The target is an HNH endonuclease from Lactobacillus, or possibly one domain of it; enzymes of this family cut DNA. The binder is a small protein of 71 residues. Every structure and every outcome described here was computed, not measured, so the effects on binding are forecasts that may turn out to be mistaken.

Target sequence: NLREKSIYTKNLTVSFLSVDKSMNQPNWGDLYEKYHMNSYDPKKVDERVQELLADSDVTKDSGIYEFILGGEKDPNLLNIRKFADNDKRSKYKEQTNEAKKKGTSNCPLCVTDKEYQHTDHIWKYKEMQGDHIIPWSKGGRTELANLQMLCKHHNAMKSNN
Starting design: DVLSKYLKKLEDNPEAKELVKERFSKLREMVKNGEVPTESDVLNALMPIFFGHGLMPSPSEIKELLEKALQ

In its modelled pose, the starting design met the target mostly through its third helix. Leu43, Met47, Pro48 and Phe51 of the binder lay over a greasy, largely aromatic surface made by the target's Met23, Trp28, Tyr32, Tyr40, Val45, Tyr65 and Leu69. Binder Asn44, on the same helix, hydrogen-bonded to the backbone of target Trp28. On helix 2, binder Arg23 formed a hydrogen bond to target Asn24. Past helix 3, a loop placed Met56 against the target's Tyr32 and His36, while the backbones of Pro57 and Ser58 hydrogen-bonded to Tyr32. Pro59 and Ile62, at the start of helix 4, completed the contact on His36 and Tyr32. Each variant below was compared with the working design, meaning the best one so far.

The first variant was L43I + P57V. Leu43 touched the target's Trp28, Gly29 and Tyr32, and Pro57 offered its backbone hydrogen bond to Tyr32. Together the changes were predicted to impair binding, so the starting design remained the working design. The modelled pose shifted: Ile43 kept Trp28 and Tyr32 but lost Gly29, Val57 kept the backbone bond, and Asn44 lost its bond to Trp28's backbone. Those lost contacts may account for the result, though they don't divide the blame between the two changes.

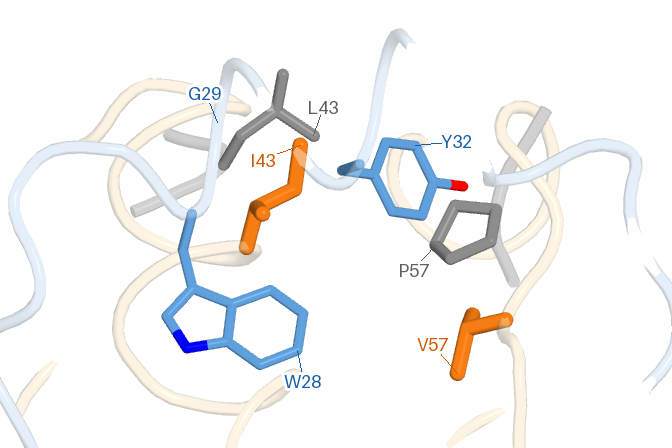
Close-up of L43I and P57V, with the old side chains in gray, the new ones in orange and the target's Trp28, Gly29 and Tyr32 in blue. Only one of the repeated predictions is pictured each time, with dashes for its possible hydrogen bonds; some don't hold up in repeat predictions, and the text doesn't count them.

Next came F51V + G52A. Phe51 reached five target residues, Trp28, Tyr40, Val45, Tyr65 and Leu69, while neighboring Gly52 made only slight contact with Pro42. This variant came out behind in the prediction and was dropped. The model gave no trustworthy placement, so new contacts can't be read. Valine is smaller than phenylalanine and not aromatic, so it probably covered less of this surface.

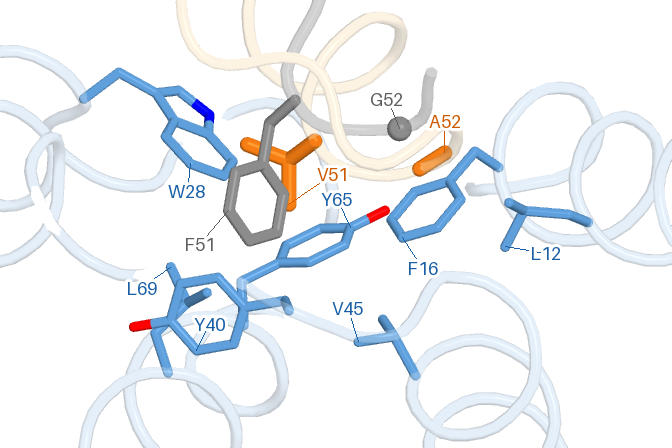
Close-up of F51V and G52A, with the target's Leu12, Phe16, Trp28, Tyr40, Val45, Tyr65 and Leu69.

The variant E15Q + F51M paired a helix 2 residue that had no steady contact with the target, Glu15, with the same Phe51. It was a predicted loss, and the working design stayed put. In a shifted pose, Gln15 brushed the target's Tyr8, Asn11 and Leu12, while Met51 held on to Trp28, Tyr65 and Leu69 but gave up Tyr40 and Val45. Methionine is greasy but not aromatic, which may be why it replaced phenylalanine poorly.

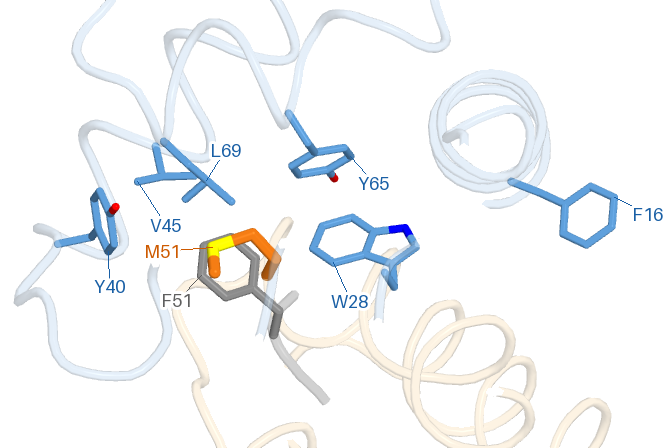
Close-up of F51M, with the target's Phe16, Trp28, Tyr40, Val45, Tyr65 and Leu69.

In N13M + P48W, Asn13 sat in a loop and grazed the target's Val14, while Pro48 on helix 3 rested against Met23 and Trp28. The variant was predicted to impair binding severely and was not kept. Its modelled pose was too uncertain to interpret. Tryptophan is far bulkier than proline and may not have fit there, but N13M changed at the same time.

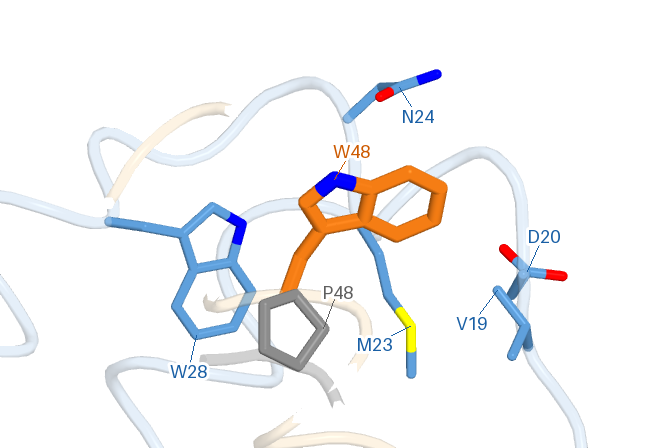
Close-up of P48W, with the target's Val19, Asp20, Met23, Asn24 and Trp28.

R23H + P48S altered Arg23, with its hydrogen bond to target Asn24, and again Pro48, with its contacts to Met23 and Trp28. The prediction put this variant far behind, leaving the working design as it was. No reliable pose emerged. Serine is small and polar, a likely mismatch for greasy Met23 and Trp28, although the change at Arg23 may have contributed.

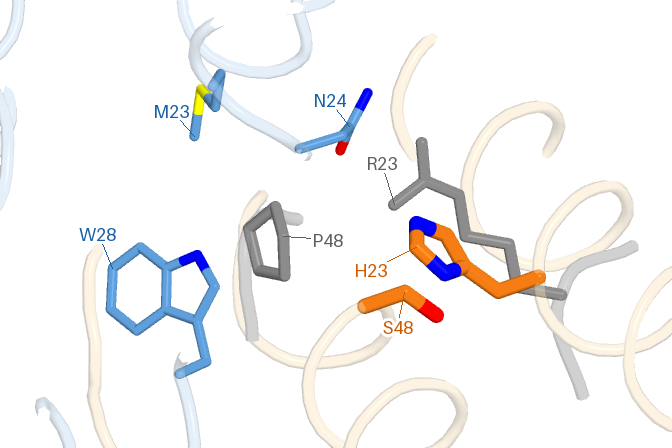
Close-up of P48S and R23H, the variant laid onto the earlier design's pose, with the target's Met23, Asn24 and Trp28.

F51H + M56R put new side chains at two greasy positions: Phe51, with its five target neighbors, and the loop's Met56, which lay on Tyr32 and His36. A large predicted loss followed, and neither change was carried forward. The model could not settle on a pose. Both replacements are more polar than the residues they displaced, which probably suits this greasy surface badly.

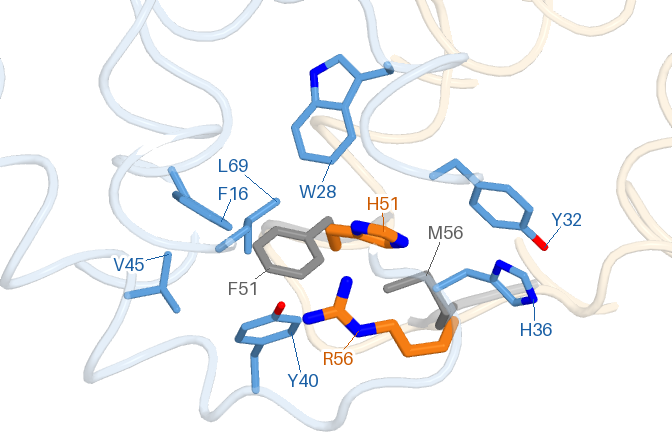
Close-up of F51H and M56R, the variant laid onto the earlier design's pose, with the target's Phe16, Trp28, Tyr32, His36, Tyr40, Val45 and Leu69.

With R23V + F51V, the residues replaced were Arg23, bonded to target Asn24, and Phe51, spread over Trp28, Tyr40, Val45, Tyr65 and Leu69. Binding was predicted to be much impaired, and the working design stood. Again there was no dependable pose. A valine side chain cannot hydrogen-bond as arginine's does, and it is smaller than phenylalanine's, so either change could have hurt.

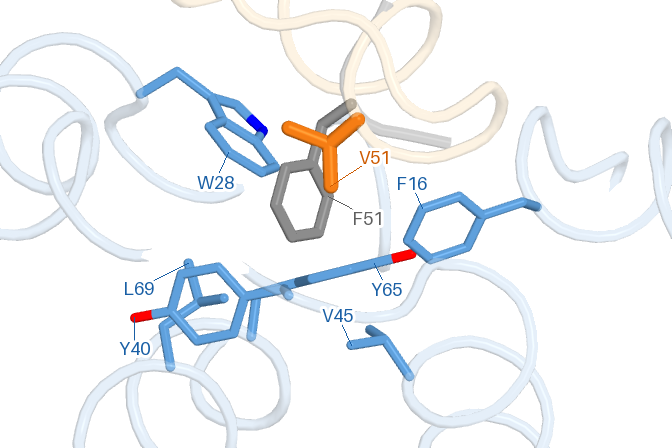
Close-up of F51V, the variant laid onto the earlier design's pose, with the target's Phe16, Trp28, Tyr40, Val45, Tyr65 and Leu69.

E15Y + P57W returned to Glu15, still without a steady target contact, and to Pro57, whose backbone bonded to Tyr32. The variant came out far behind in the prediction and was set aside. The modelled pose was not reliable. The old contacts don't explain so large a loss, since Glu15 had none to lose and Pro57's involved only its backbone.

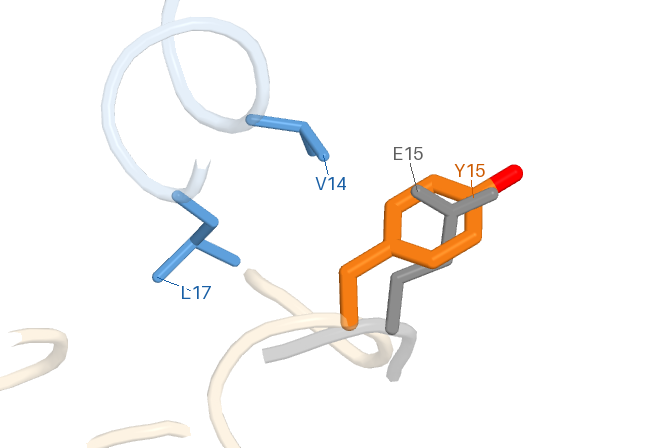
Close-up of E15Y, the variant laid onto the earlier design's pose, with the target's Val14 and Leu17.

P48V + M56L replaced Pro48, on the target's Met23 and Trp28, and Met56, on Tyr32 and His36. This too was a large predicted loss, and the working design was unchanged. The new contacts could not be determined. Both new residues are greasy, so a loss of greasiness is not the answer; shape may matter, but the model doesn't show how.

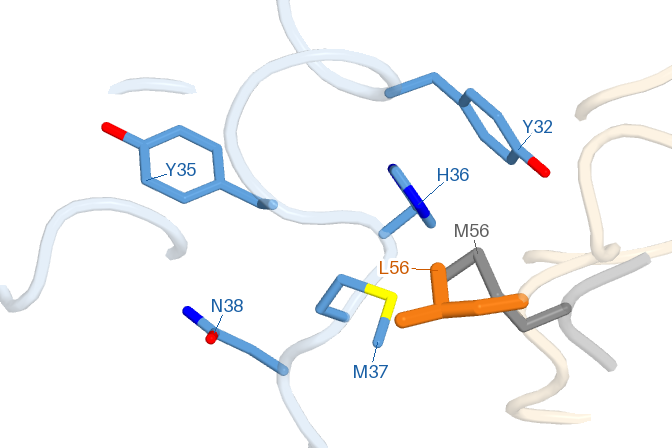
Close-up of M56L, the variant laid onto the earlier design's pose, with the target's Tyr32, Tyr35, His36, Met37 and Asn38.

N13S + G52R took Asn13, which grazed target Val14, and Gly52, which just met Pro42. The pair was predicted to improve binding and became the new working design. The pose shifted. Ser13 had no steady contact, but Arg52 now lay along the target's Met23, and Phe51's backbone gained a hydrogen bond to Tyr40. Arginine has a long side chain where glycine has none, which probably supplied the extra contact.

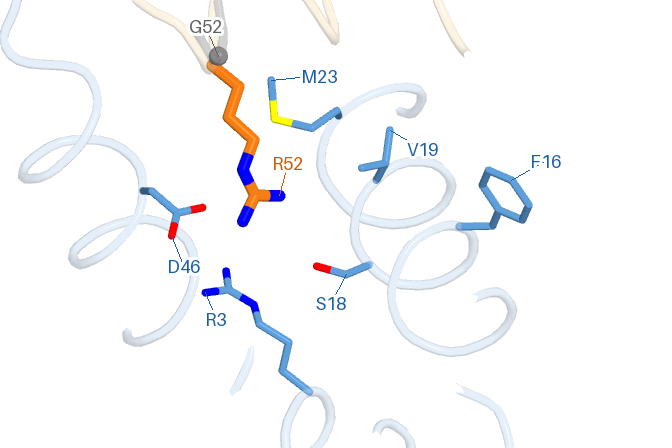
Close-up of G52R, with the target's Arg3, Phe16, Ser18, Val19, Met23 and Asp46.

On that design, F51V + M56F was tried. Phe51 had its five greasy contacts plus the backbone bond to Tyr40, and Met56 touched the target's Tyr32, His36 and Tyr40. Binding was predicted to be strongly impaired, so both changes were discarded. Phe56 kept all three of its contacts, but Val51 kept only Trp28, Tyr65 and Leu69. Elsewhere in the shifted pose, Arg52 gained Tyr65 and Leu43 lost Gly29. The smaller side chain at 51 is a likely contributor, though the variant doesn't isolate it.

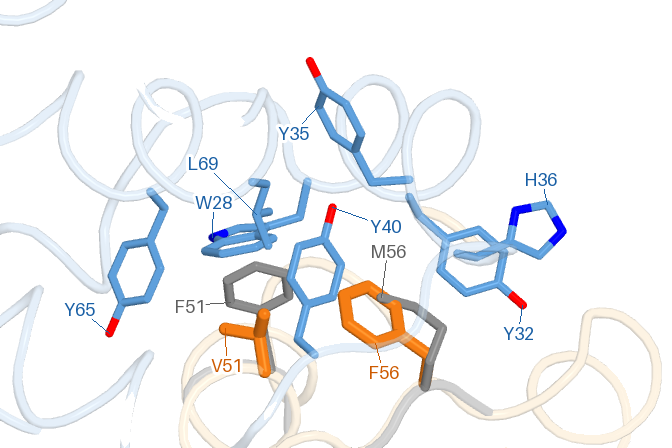
Close-up of F51V and M56F, the old binder laid onto the new pose, with the target's Trp28, Tyr32, Tyr35, His36, Tyr40, Tyr65 and Leu69.

N44Y + P59V replaced Asn44, hydrogen-bonded to Trp28's backbone, and Pro59, resting on the target's Tyr32 and His36. The prediction was about level, so the working design was kept. Tyr44 now lay against Trp28, and Val59 held its contacts and added a backbone hydrogen bond to Tyr32. As the pose shifted, Met47 gained Tyr32, Phe51 gained Ile68, and Pro48's backbone bonded to Tyr65. Against that, Arg23 lost its bond to Asn24, Leu43 lost Gly29, and Phe51 lost its backbone bond to Tyr40. Gains and losses may simply have canceled.

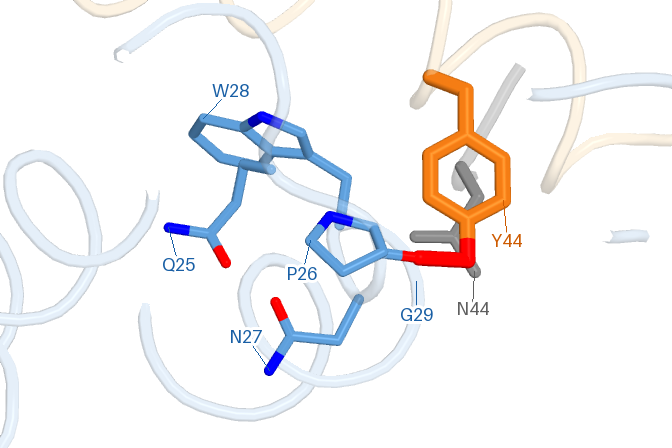
Close-up of N44Y, with the target's Gln25, Pro26, Asn27, Trp28 and Gly29.

F50M + F51W changed two adjacent phenylalanines on helix 3: Phe50, which only skimmed target Tyr40, and Phe51, with its five contacts and backbone bond. A large predicted loss resulted, and the working design held. Met50 had no steady contact. Trp51 retained Trp28, Tyr40 and Leu69 but lost Val45, Tyr65 and the backbone bond. Met56 also let go of Tyr40, Pro59 of His36 and Ile62 of Tyr32. Tryptophan is aromatic too, so its greater bulk may be the trouble.

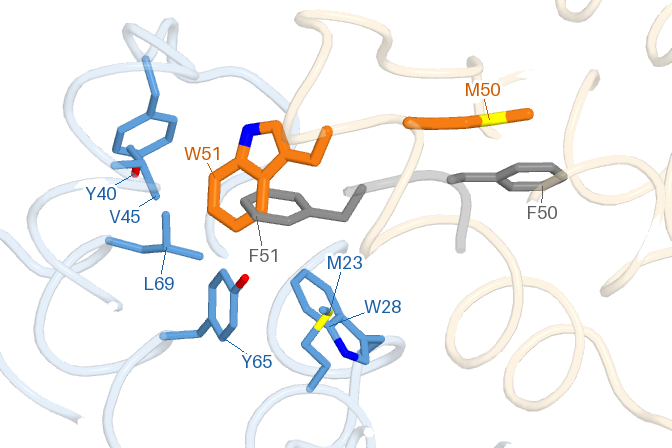
Close-up of F51W and F50M, with the target's Met23, Trp28, Tyr40, Val45, Tyr65 and Leu69.

For E15D + L43G, the starting contacts were Glu15's hydrogen bond to the target's Ser15, present in the current working design, and Leu43's contacts with Trp28, Gly29 and Tyr32. The variant came out far behind in the prediction and was rejected. No pose could be trusted. Glycine has no side chain to cover what leucine covered, a plausible cause, though E15D may also have played a part.

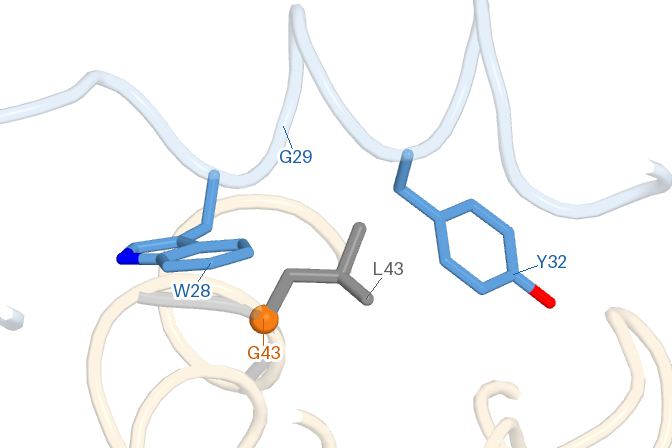
Close-up of L43G, the variant laid onto the earlier design's pose, with the target's Trp28, Gly29 and Tyr32.

S40N + H53K involved Ser40, near the start of helix 3 and lightly touching the target's Asn27 and Gly29, and His53, at the far end with no steady contact. Binding was predicted to improve, and the variant became the working design. Asn40 hydrogen-bonded to Gly29's backbone, and Lys53 lightly met Phe16, Pro42 and Asp46. The pose shifted: Pro48 traded Met23 for Tyr65, adding a backbone bond there, and Phe51 gained Ile68, while Arg23 lost Asn24 and Leu43 lost Gly29. Lysine's positive charge near acidic Asp46 may have helped, but the two changes weren't separated.

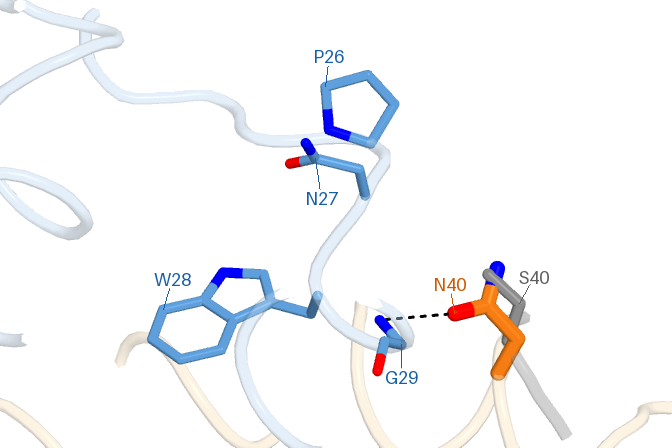
Close-up of S40N, with the target's Pro26, Asn27, Trp28 and Gly29.

L19M + N44Q changed Leu19 on helix 2, which lay on the target's Phe16 and Leu17, and Asn44, which now bonded to the backbones of Pro26 and Trp28 and rested on Pro26. This variant came out ahead in the prediction and was carried forward. Met19 kept Phe16 alone. Gln44 bonded to the backbones of Asn24, Pro26 and Trp28 and lay against Trp28. Arg23 regained its bond to Asn24, Leu43 regained Gly29 and Met47 gained Tyr32, while Asn40 lost its bond and Pro48 lost Tyr65. Glutamine carries the same amide as asparagine on a longer side chain, which may explain its wider reach.

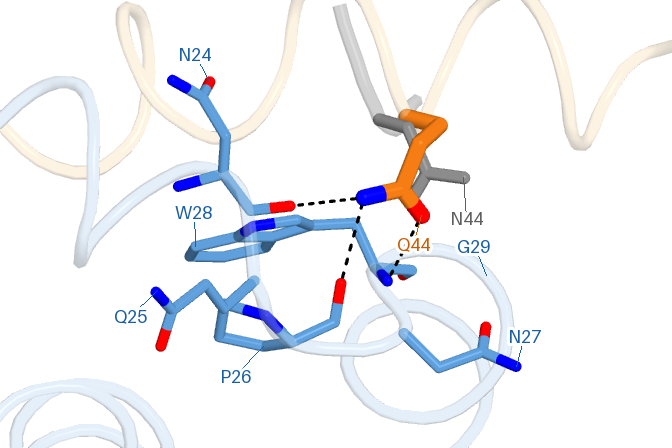
Close-up of N44Q, with the target's Asn24, Gln25, Pro26, Asn27, Trp28 and Gly29.

E15R + P48L started from Glu15, now lying on the target's Phe16, and Pro48, back on Met23 and Trp28. Binding was predicted to be badly impaired, and the working design was retained. The model offered no firm pose. Leucine is as greasy as the site could ask, so greasiness alone is probably not enough at 48, though the charge reversal at 15 could also have done harm.

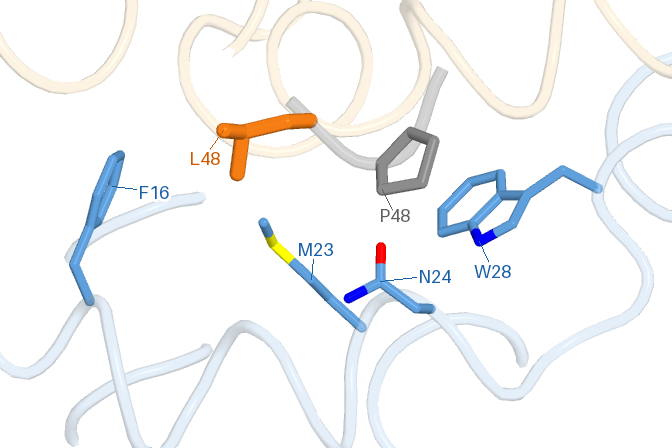
Close-up of P48L, the variant laid onto the earlier design's pose, with the target's Phe16, Met23, Asn24 and Trp28.

P48W + G54A changed Pro48, again on Met23 and Trp28, and the loop's Gly54, which barely met the target's Tyr40, Pro42 and Val45. It was another large predicted loss, and the working design stayed. The pose was too uncertain to show new contacts. Tryptophan's bulk is again a likely problem at 48, with G54A as a possible second cause.

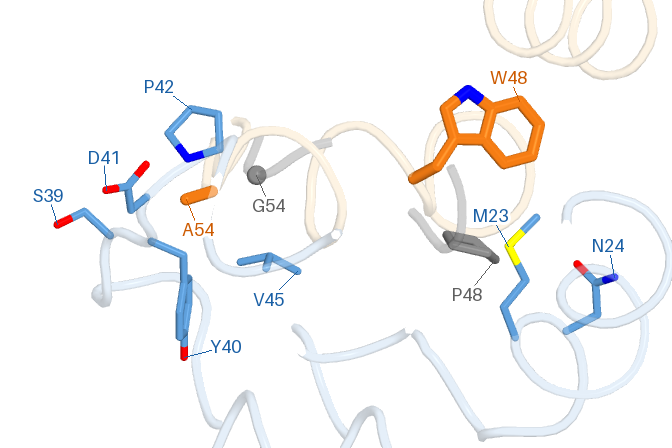
Close-up of P48W and G54A, the variant laid onto the earlier design's pose, with the target's Met23, Asn24, Ser39, Tyr40, Asp41, Pro42 and Val45.

The best design overall was therefore the one that carried N13S, L19M, S40N, N44Q, G52R and H53K, with a large predicted gain over the start.

Final design: DVLSKYLKKLEDSPEAKEMVKERFSKLREMVKNGEVPTENDVLQALMPIFFRKGLMPSPSEIKELLEKALQ

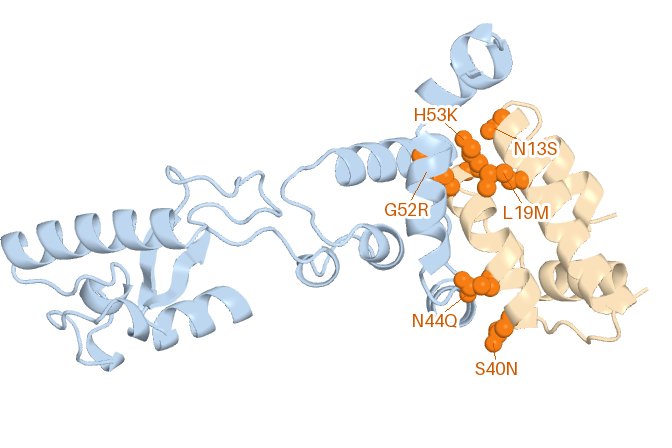
The whole final complex, with the target in pale blue, the binder in pale orange and the side chains that differ from the start as orange spheres.

What the predictions favor is a binder whose third helix covers the target's greasy surface closely. Phenylalanine at 51 is the center of it, touching Trp28, Tyr40, Val45, Tyr65, Ile68 and Leu69 in the final model. Valine, methionine, histidine and tryptophan there all came with predicted losses, so an aromatic of just that size seems best, even though each was tested alongside another change. Proline at 48, on Met23 and Trp28, is equally worth keeping: small, polar, greasy and bulky replacements all sat in variants that fell far behind. Leucine at 43 and methionine at 56 also look worth holding, with less certainty about their separate weight.

Around that greasy core, polar and charged side chains have work to do. Position 44 favors a side chain that can hydrogen-bond to the target's exposed backbone, and glutamine reached furthest, although tyrosine was predicted to do about as well as asparagine. Arginine at 23 suits Asn24, and both of its replacements came in variants with large predicted losses. Near Asp46, positive charge looks welcome: in the final model, Arg52 and Lys53 both form salt bridges with it. The contributions of N13S, L19M and S40N remain unclear, since each arrived with a partner and Asn40's new bond did not last. The things to avoid are shrinking or enlarging Phe51, replacing Pro48, and placing polar groups against the aromatic surface.